Substitutions in a nanobody modelled against the mRNA interferase MqsR

Target, bacterial MqsR: MTEKRKPTYDLDAVRAWARSSRFSITGSALRSAAALGFSSPDVVTAIQTIERKHFAKSMTSYADHREWQDVYHVPSEAGLLYVKFRADLVTEFLLLSFKEKSDG

Starting nanobody: QVQLVESGGGLVQAGGSLRLSCAASGSDIEDFPVGWYRQAPGKQRELVAVIMGGGLTYYADSVEGRSTISSDNAKNTVYLQLSSLKPEDTAVYYCNAKKYRAGRGRRVLDYWGQGTQVTVSS

The two are predicted to dock like this:
Amino acid sequence: MTEKRKPTYDLDAVRAWARSSRFSITGSALRSAAALGFSSPDVVTAIQTIERKHFAKSMTSYADHREWQDVYHVPSEAGLLYVKFRADLVTEFLLLSFKEKSDG
Amino acid sequence: QVQLVESGGGLVQAGGSLRLSCAASGSDIEDFPVGWYRQAPGKQRELVAVIMGGGLTYYADSVEGRSTISSDNAKNTVYLQLSSLKPEDTAVYYCNAKKYRAGRGRRVLDYWGQGTQVTVSS
């Protein structure tokens, strides 16, 4: 697993994607978002609030060292969120994590 | 306040099907994640399925491929269709809505129905 301190993906593209019919989310991200009480529009709205200053890291997966995942720590009314996404050949992007960021 | 009323439970033979209904009042169901949970005797309540609008759904591994969660927003009702039922699906099934409470004391409010019994005989 490799990390870097610069985003791999353009935020304007991610925000536009989140508003599009290609918006796609993993089961684990959906379950954790629902546990926080977020509806689908709430998740999309939270993604619109992401700014470059919220960037935490870009990292590769264990399964594919060329697959970059961008991580943001996003302030919200539900607390600080851990938001992670990657590129996807079918859905443009894929939301991998949407959960409360643990301080510990 | 959100009120949830479950119905559609009953006794069914293994391999059979049931459709559970969760009628909501007090708020529109499309504005919140709505889920089905179940609790078998002697076990903790477990998540079965969730719908959060926009066609986004989640299924627990134990029911994936044998269940469909859907909504009818005009009737303000969420459905859980269960098929290929097994004795291990025997439980009280609860509808849940989660609503984020904005403010300094961040909280998730849980609204629960009273439950509907599903019993699957072998």

The site centred on a helical stretch of MqsR from Gly27 to Leu36, the following loop, and a second loop bearing Glu77 and Ala78. All structures and effects were obtained by computation, not by experiment. Numbering is sequential along each chain, without an antibody scheme. Substituted residues belong to the binder, and the residues they touched to the target. The starting nanobody served as the first lead.

The first variant had asparagine in place of Phe32, valine in place of Thr57 and methionine in place of Lys98. Phe32 had grazed target Ser39, Thr57 had grazed Leu30, and Lys98 had rested on Ala35. The combination was computed to be unfavorable. No reliable pose emerged, leaving the cause open.

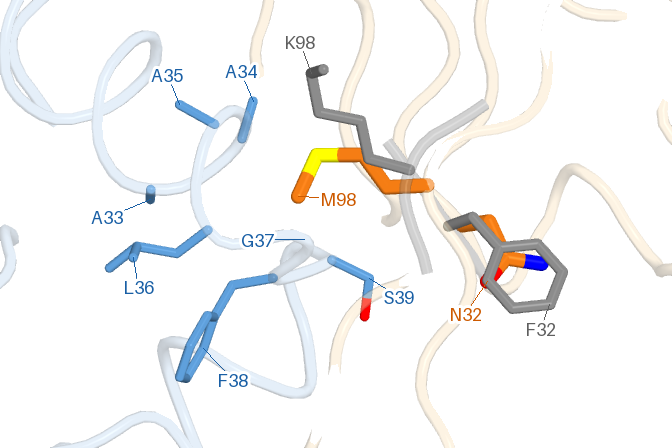
Binder Met98 and Asn32 overlaid on the lead's pose near target Ala35 and Ser39, with old side chains gray, new ones orange and target residues blue. In every panel, a dashed line is a polar contact in that particular model; some don't hold up in repeat predictions, and the text doesn't count them.

In CDR2, asparagine replaced Gly53, serine Leu56 and asparagine Tyr58. Gly53 had skimmed target Ser40, Leu56 had packed against Ile25, and Tyr58 had covered Gly27 and Arg31, hydrogen-bonding to the latter. This was computed to be strongly unfavorable, with no dependable placement. Small polar side chains probably covered this surface poorly.

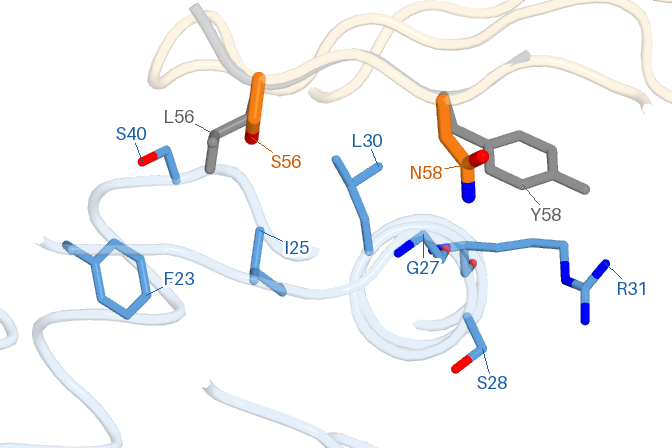
Binder Asn58 and Ser56 overlaid on the lead's pose near target Ile25, Gly27 and Arg31.

Methionine was placed at both Leu56, beside target Ile25, and Lys98, beside Ala35. The pair was computed to be highly unfavorable and gave no trustworthy pose. Met98 had now appeared in two setbacks, though never alone.

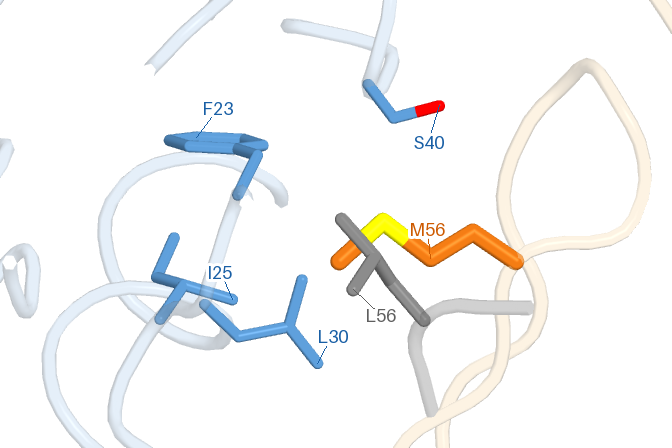
Binder Met56 with target Phe23, Ile25 and Leu30.

Another variant had glutamate in place of Leu56, glutamine in place of Tyr58 and phenylalanine in place of Val108, residues that had contacted target Ile25, Gly27 with Arg31, and Leu36, respectively. Its computed effect was markedly unfavorable, and docking was uncertain. A charge beside nonpolar Ile25 may have been costly.

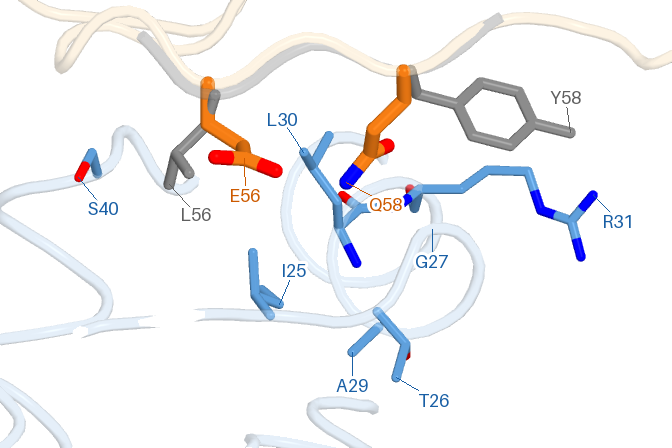
Binder Gln58 and Glu56 overlaid on the lead's pose near target Ile25, Gly27 and Arg31.

Arginine replaced Pro33, leucine Met52 and histidine Gly103. Pro33 had nestled against target Ala34, Gly37 and Phe38. Met52 had packed against Leu30, Ala33, Ala34 and Ser39, its backbone bonded to that of Ser40, while Gly103 had no lasting contact. The set was computed to be very unfavorable and could not be placed reliably. Arginine was perhaps too long for proline's niche.

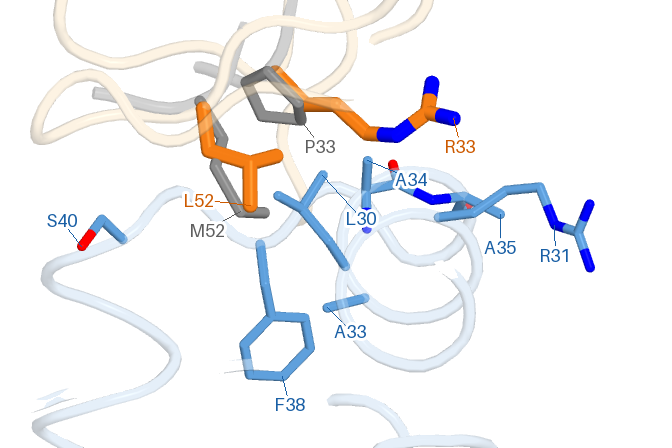
Binder Leu52 and Arg33 overlaid on the lead's pose near target Leu30, Ala34 and Phe38.

Histidine in place of Asp31, which had grazed target Ser39 and Asp42, accompanied tyrosine in place of Met52, by Leu30 and Ala34, and methionine in place of Arg106. That arginine had touched Ala78 and Gly79 and formed a salt bridge with target Glu100. Together they were computed to be strongly unfavorable, without a credible pose. A rigid ring at 52 may have crowded the helix.

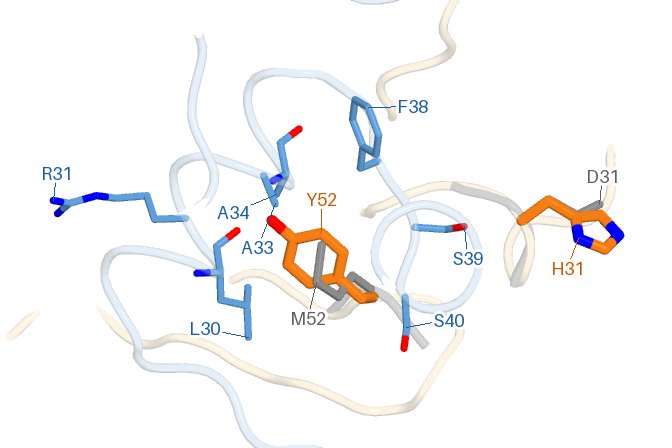
Binder Tyr52 and His31 overlaid on the lead's pose near target Leu30, Ala34 and Ser39.

Leucine replaced Met52, tryptophan Tyr58 and asparagine Arg106, whose partners had included target Leu30, Arg31 and Glu100, respectively. The variant was computed to be favorable and became the current lead. Leu52 kept methionine's contacts and backbone bond and added packing against Ser40. Trp58 gave up the hydrogen bond to Arg31 but reached Leu30. Asn106 lost the salt bridge, and binder Tyr100 lost its bond to the Glu77 backbone. Fuller nonpolar coverage of the helix plausibly outweighed these losses.

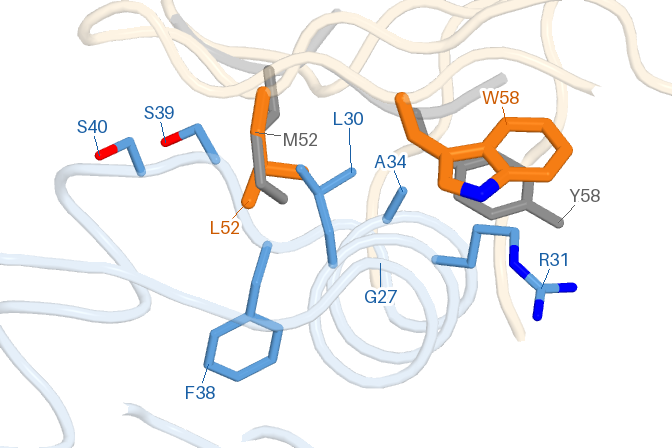
Binder Leu52 and Trp58 with target Gly27, Leu30, Arg31 and Ser40.

Glutamate replaced Asp31, at the rim near target Ser39; tyrosine replaced Val50, which had packed against Leu30; and phenylalanine replaced Leu56, by then against Phe23 and Ile25. The result was computed to be highly unfavorable, with no secure pose. The added rings may have overfilled the space around Leu30.

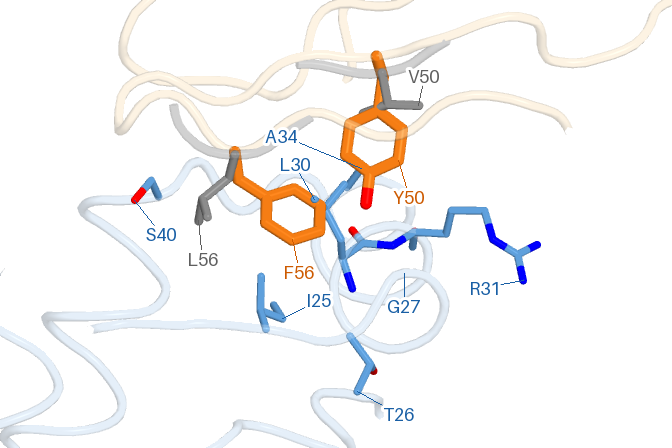
Binder Phe56 and Tyr50 overlaid on the lead's pose near target Ile25 and Leu30.

Threonine in place of Pro33 was combined with phenylalanine in place of both Leu52 and Trp58. Between them, these residues had covered the target from Gly27 to Ser40. The variant was computed to be markedly unfavorable, and its position was unresolved. As with tyrosine, a ring at 52 may have fitted poorly.

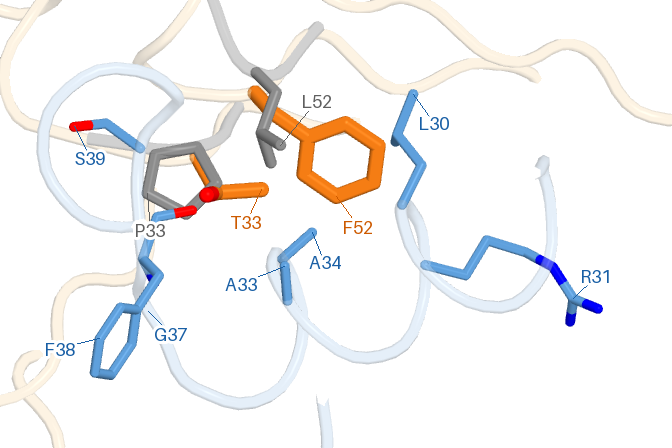
Binder Phe52 and Thr33 overlaid on the lead's pose near target Leu30, Ala34 and Phe38.

Valine replaced Thr57, proline Ala102 and arginine Asn106. Thr57 had brushed target Leu30, Ala102 had packed against Glu77, and Asn106 had skimmed Ala78 and Gly79. Computed to be favorable, this variant became the current lead. Val57 and Pro102 touched Leu30 and Glu77 only lightly, and Arg106 had no stable partner, so contacts did not explain the gain.

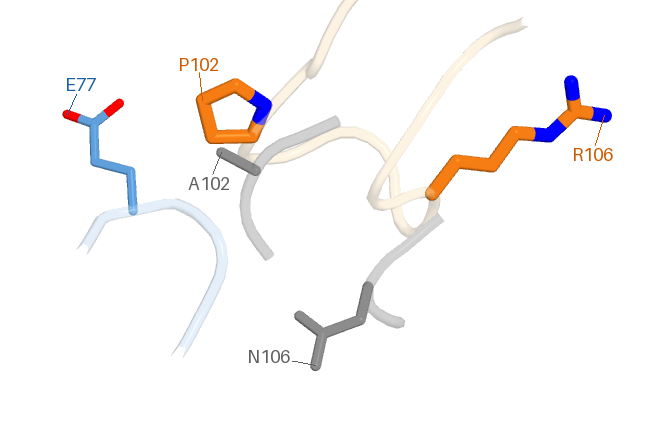
Binder Arg106 and Pro102 near target Glu77, with the previous binder overlaid on the new pose.

Phenylalanine replaced Pro33 and asparagine Leu52, both beside target Ala34, while serine replaced Tyr100, which had packed against Glu77 and Ala78 and again bonded to the Glu77 backbone. The computed effect was very unfavorable, and no convincing complex formed. Bulk at 33 and polarity at 52 were both plausible liabilities.

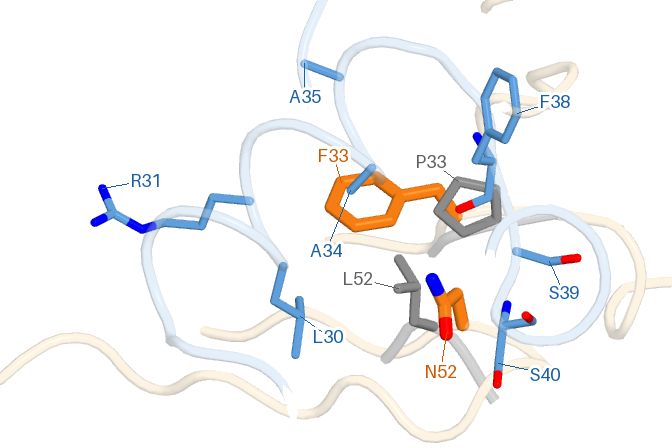
Binder Asn52 and Phe33 overlaid on the lead's pose near target Leu30, Ala34 and Phe38.

Alanine replaced Pro33, which had touched target Ala34 and Gly37 through Ser39, and glycine replaced Leu56, the partner of Phe23 and Ile25. The pair was computed to be unfavorable. Ala33 retained only Ala34 and Gly37, and Gly56 merely grazed Leu30. Hydrogen bonding to Ser40 shifted from binder Leu52 to the backbones of Gly53 and Gly55, Trp58 left Leu30, and Tyr100 gained Gly37. Removing side-chain bulk apparently let CDR2 settle differently, with poorer packing.

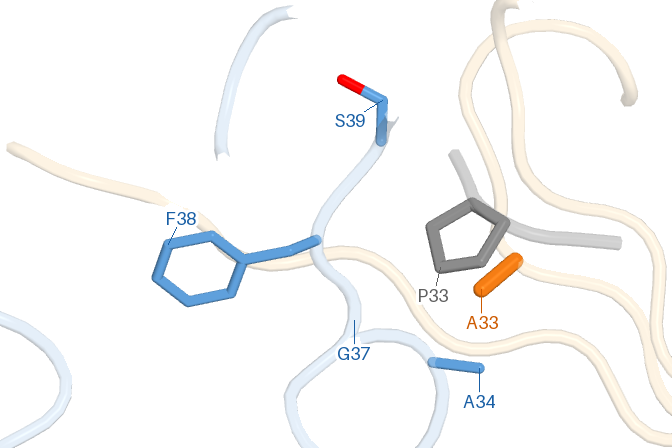
Binder Ala33 with target Ala34, Gly37, Phe38 and Ser39.

A variant carried histidine in place of Asp31, near target Asp42, glutamine in place of Pro33, against Phe38, and aspartate in place of Trp58, over Gly27, Leu30 and Arg31. It was computed to be strongly unfavorable and lacked a reliable pose. Aspartate might have paired with Arg31 but could hardly replace the ring's broad surface.

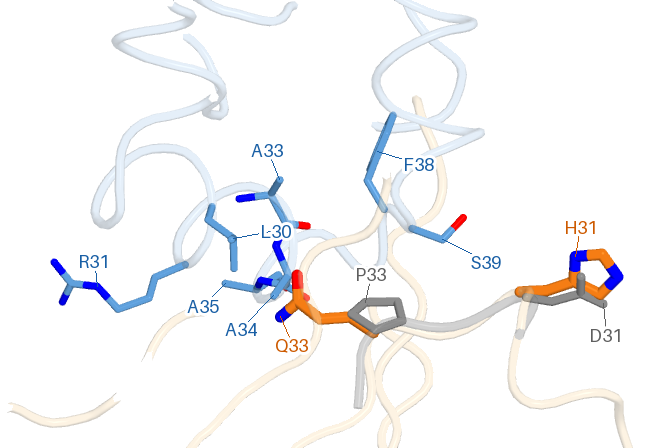
Binder Gln33 and His31 overlaid on the lead's pose near target Ala34, Phe38 and Ser39.

Serine replaced Asp31 and alanine Pro102, which had lightly touched target Ser39 with Asp42, and Glu77, respectively. The change was computed to be about neutral and was not retained. Ser31 kept the same glancing contacts, and Ala102 packed against Glu77. Both positions seemed peripheral, suggesting that Pro102 had not driven the earlier gain.

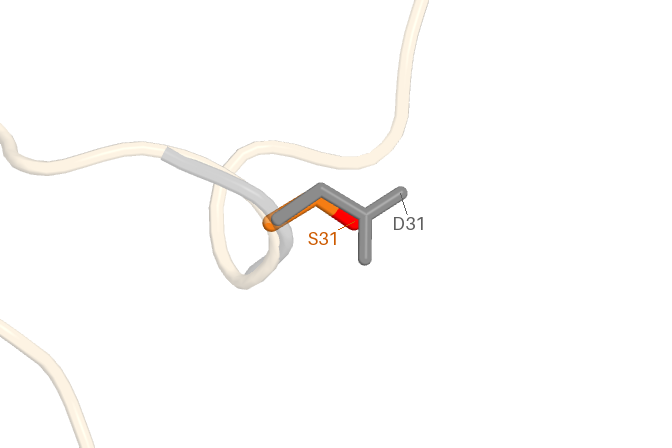
Binder position 31, with serine in place of aspartate and no target residue close enough to draw.

Tryptophan replaced Pro33 and methionine Leu52, both against target Ala34 and Ser39, and isoleucine replaced Val108, against Leu36. This was computed to be highly unfavorable, with no dependable docking. Since the starting nanobody had accommodated Met52, the bulky Trp33 was a likelier cause.

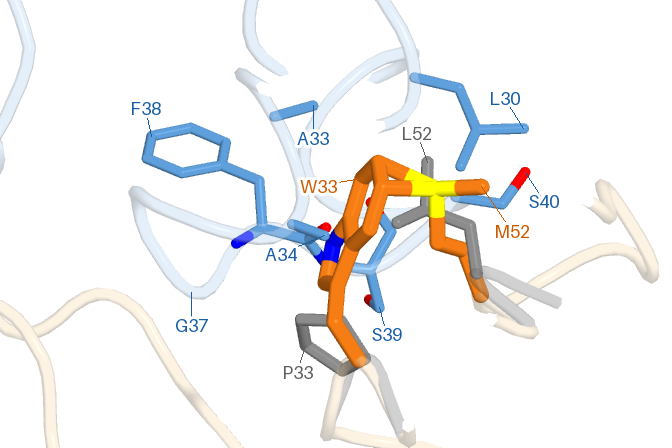
Binder Trp33 and Met52 overlaid on the lead's pose near target Ala34, Gly37 and Phe38.

Asparagine in place of Val57, which had brushed target Leu30, was paired with threonine in place of Tyr100, the partner of Glu77 and Ala78. The variant was computed to be favorable and took over as the current lead. Asn57 still only brushed Leu30. Thr100 kept the packing against Glu77 and Ala78, added Phe38, and hydrogen-bonded to the backbone of Leu36 instead of Glu77. Its short, hydroxyl-bearing side chain probably suited the gap between helix and loop, although the two substitutions were not separated.

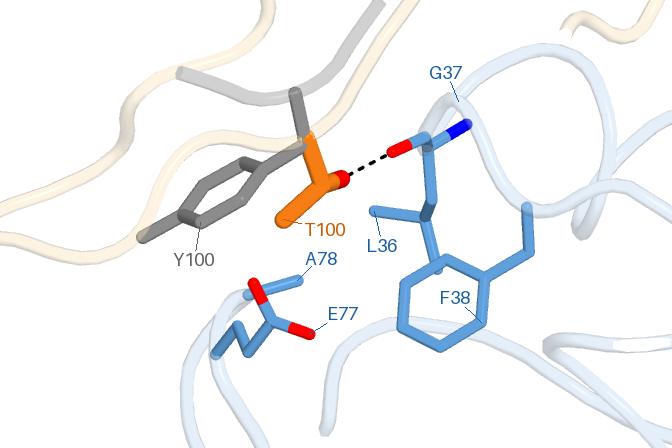
Binder Thr100 with target Leu36, Phe38, Glu77 and Ala78.

Leucine replaced Pro33, threonine Leu52 and phenylalanine Val108, which had packed against target residues including Phe38, Leu30 and Leu36, respectively. The set was computed to be markedly unfavorable and yielded no credible pose. Thr52 may have fallen short of the helix, while the larger residues may have crowded it.

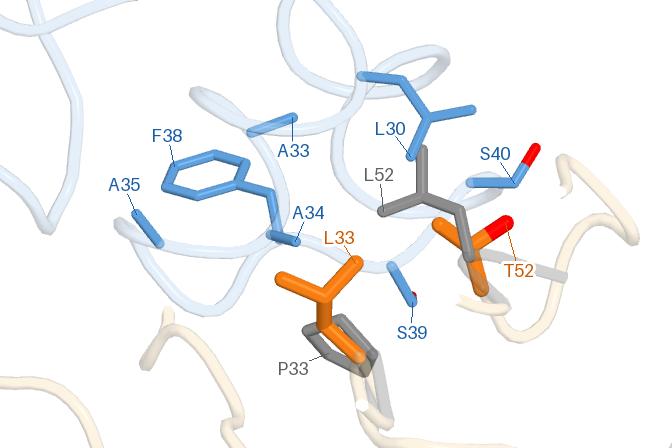
Binder Thr52 and Leu33 overlaid on the lead's pose near target Leu30, Ala34 and Phe38.

Valine replaced Leu52, by target Leu30 and Ala34, and glycine replaced both Lys98, on Ala35, and Pro102, then resting on Glu77. Their computed effect was very unfavorable, and placement was uncertain. All three removed packing surface, and the glycines may have loosened CDR3.

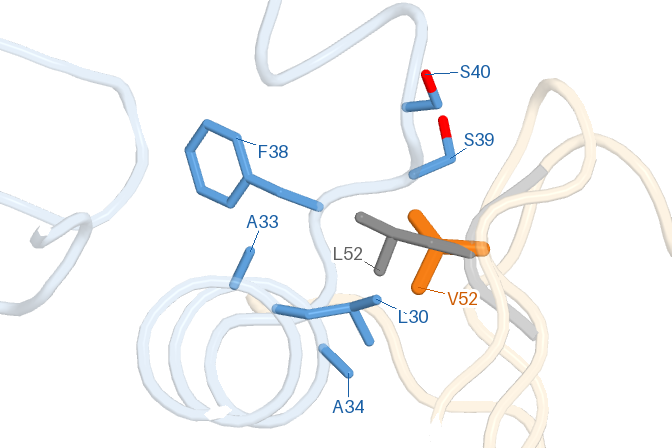
Binder Val52 overlaid on the lead's pose near target Leu30, Ala33 and Ala34.

Asparagine replaced Phe32, tyrosine Lys99 and leucine Thr100. Phe32 had grazed target Ser39, Lys99 had formed a salt bridge with Asp42, and Thr100 had bonded to the Leu36 backbone. The variant was computed to be strongly unfavorable. Asn32 still grazed Ser39, Tyr99 found no steady partner, and Leu100 touched only Phe38 and Ala78. The loss of both polar links probably contributed.

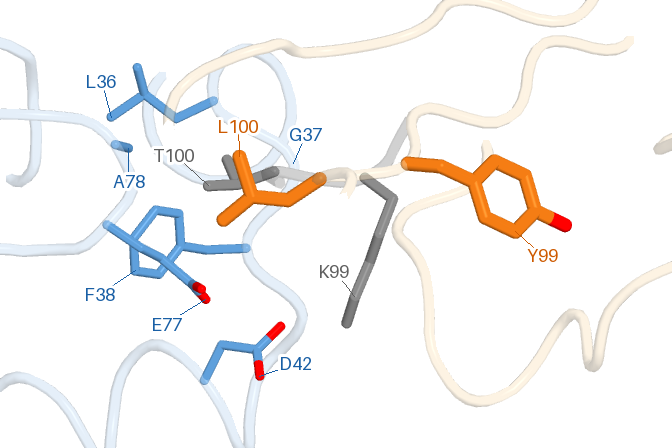
Binder Leu100 and Tyr99 with target Leu36, Phe38, Asp42 and Ala78.

The best design was therefore the lead carrying Leu52, Asn57, Trp58, Thr100 and Pro102, with Arg106 restored. It was computed to be far more favorable than the starting nanobody, and its interface was predicted with confidence.

Final nanobody: QVQLVESGGGLVQAGGSLRLSCAASGSDIEDFPVGWYRQAPGKQRELVAVILGGGLNWYADSVEGRSTISSDNAKNTVYLQLSSLKPEDTAVYYCNAKKTRPGRGRRVLDYWGQGTQVTVSS

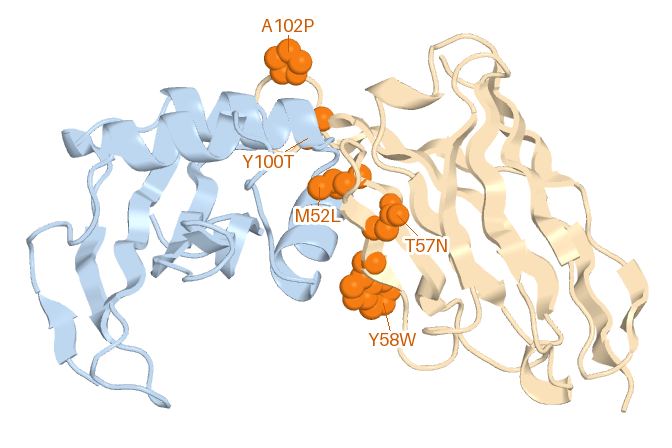
The final complex, with the target pale blue, the binder pale orange and side chains differing from the start as orange spheres.

The predictions favored close, mostly nonpolar coverage of the MqsR helix. On the binder, this meant compact Pro33 against target Ala34 and Gly37 through Ser39, Leu52 against Leu30 and Ala34 with a backbone bond to Ser40, and a broad ring, Trp58, over Gly27, Leu30 and Arg31. Binder Leu47, Val50, Leu56, Lys98 and Val108 completed the packing against target Arg31, Leu30, Phe23 with Ile25, Ala35 and Leu36, respectively. The favored polar links were a short hydroxyl side chain at binder position 100 bonding to the Leu36 backbone, and salt bridges from binder Lys99 and Arg106 to target Asp42 and Glu100, although the latter bridge appeared dispensable. Binder positions 31, 57 and 102 tolerated some variation.

The predictions disfavored every variant that replaced Pro33, Leu56 or Lys98, put an aromatic, polar or shorter residue at 52, or put a polar, non-aromatic residue at 58. Because substitutions always came in groups, these preferences describe combinations more securely than single residues.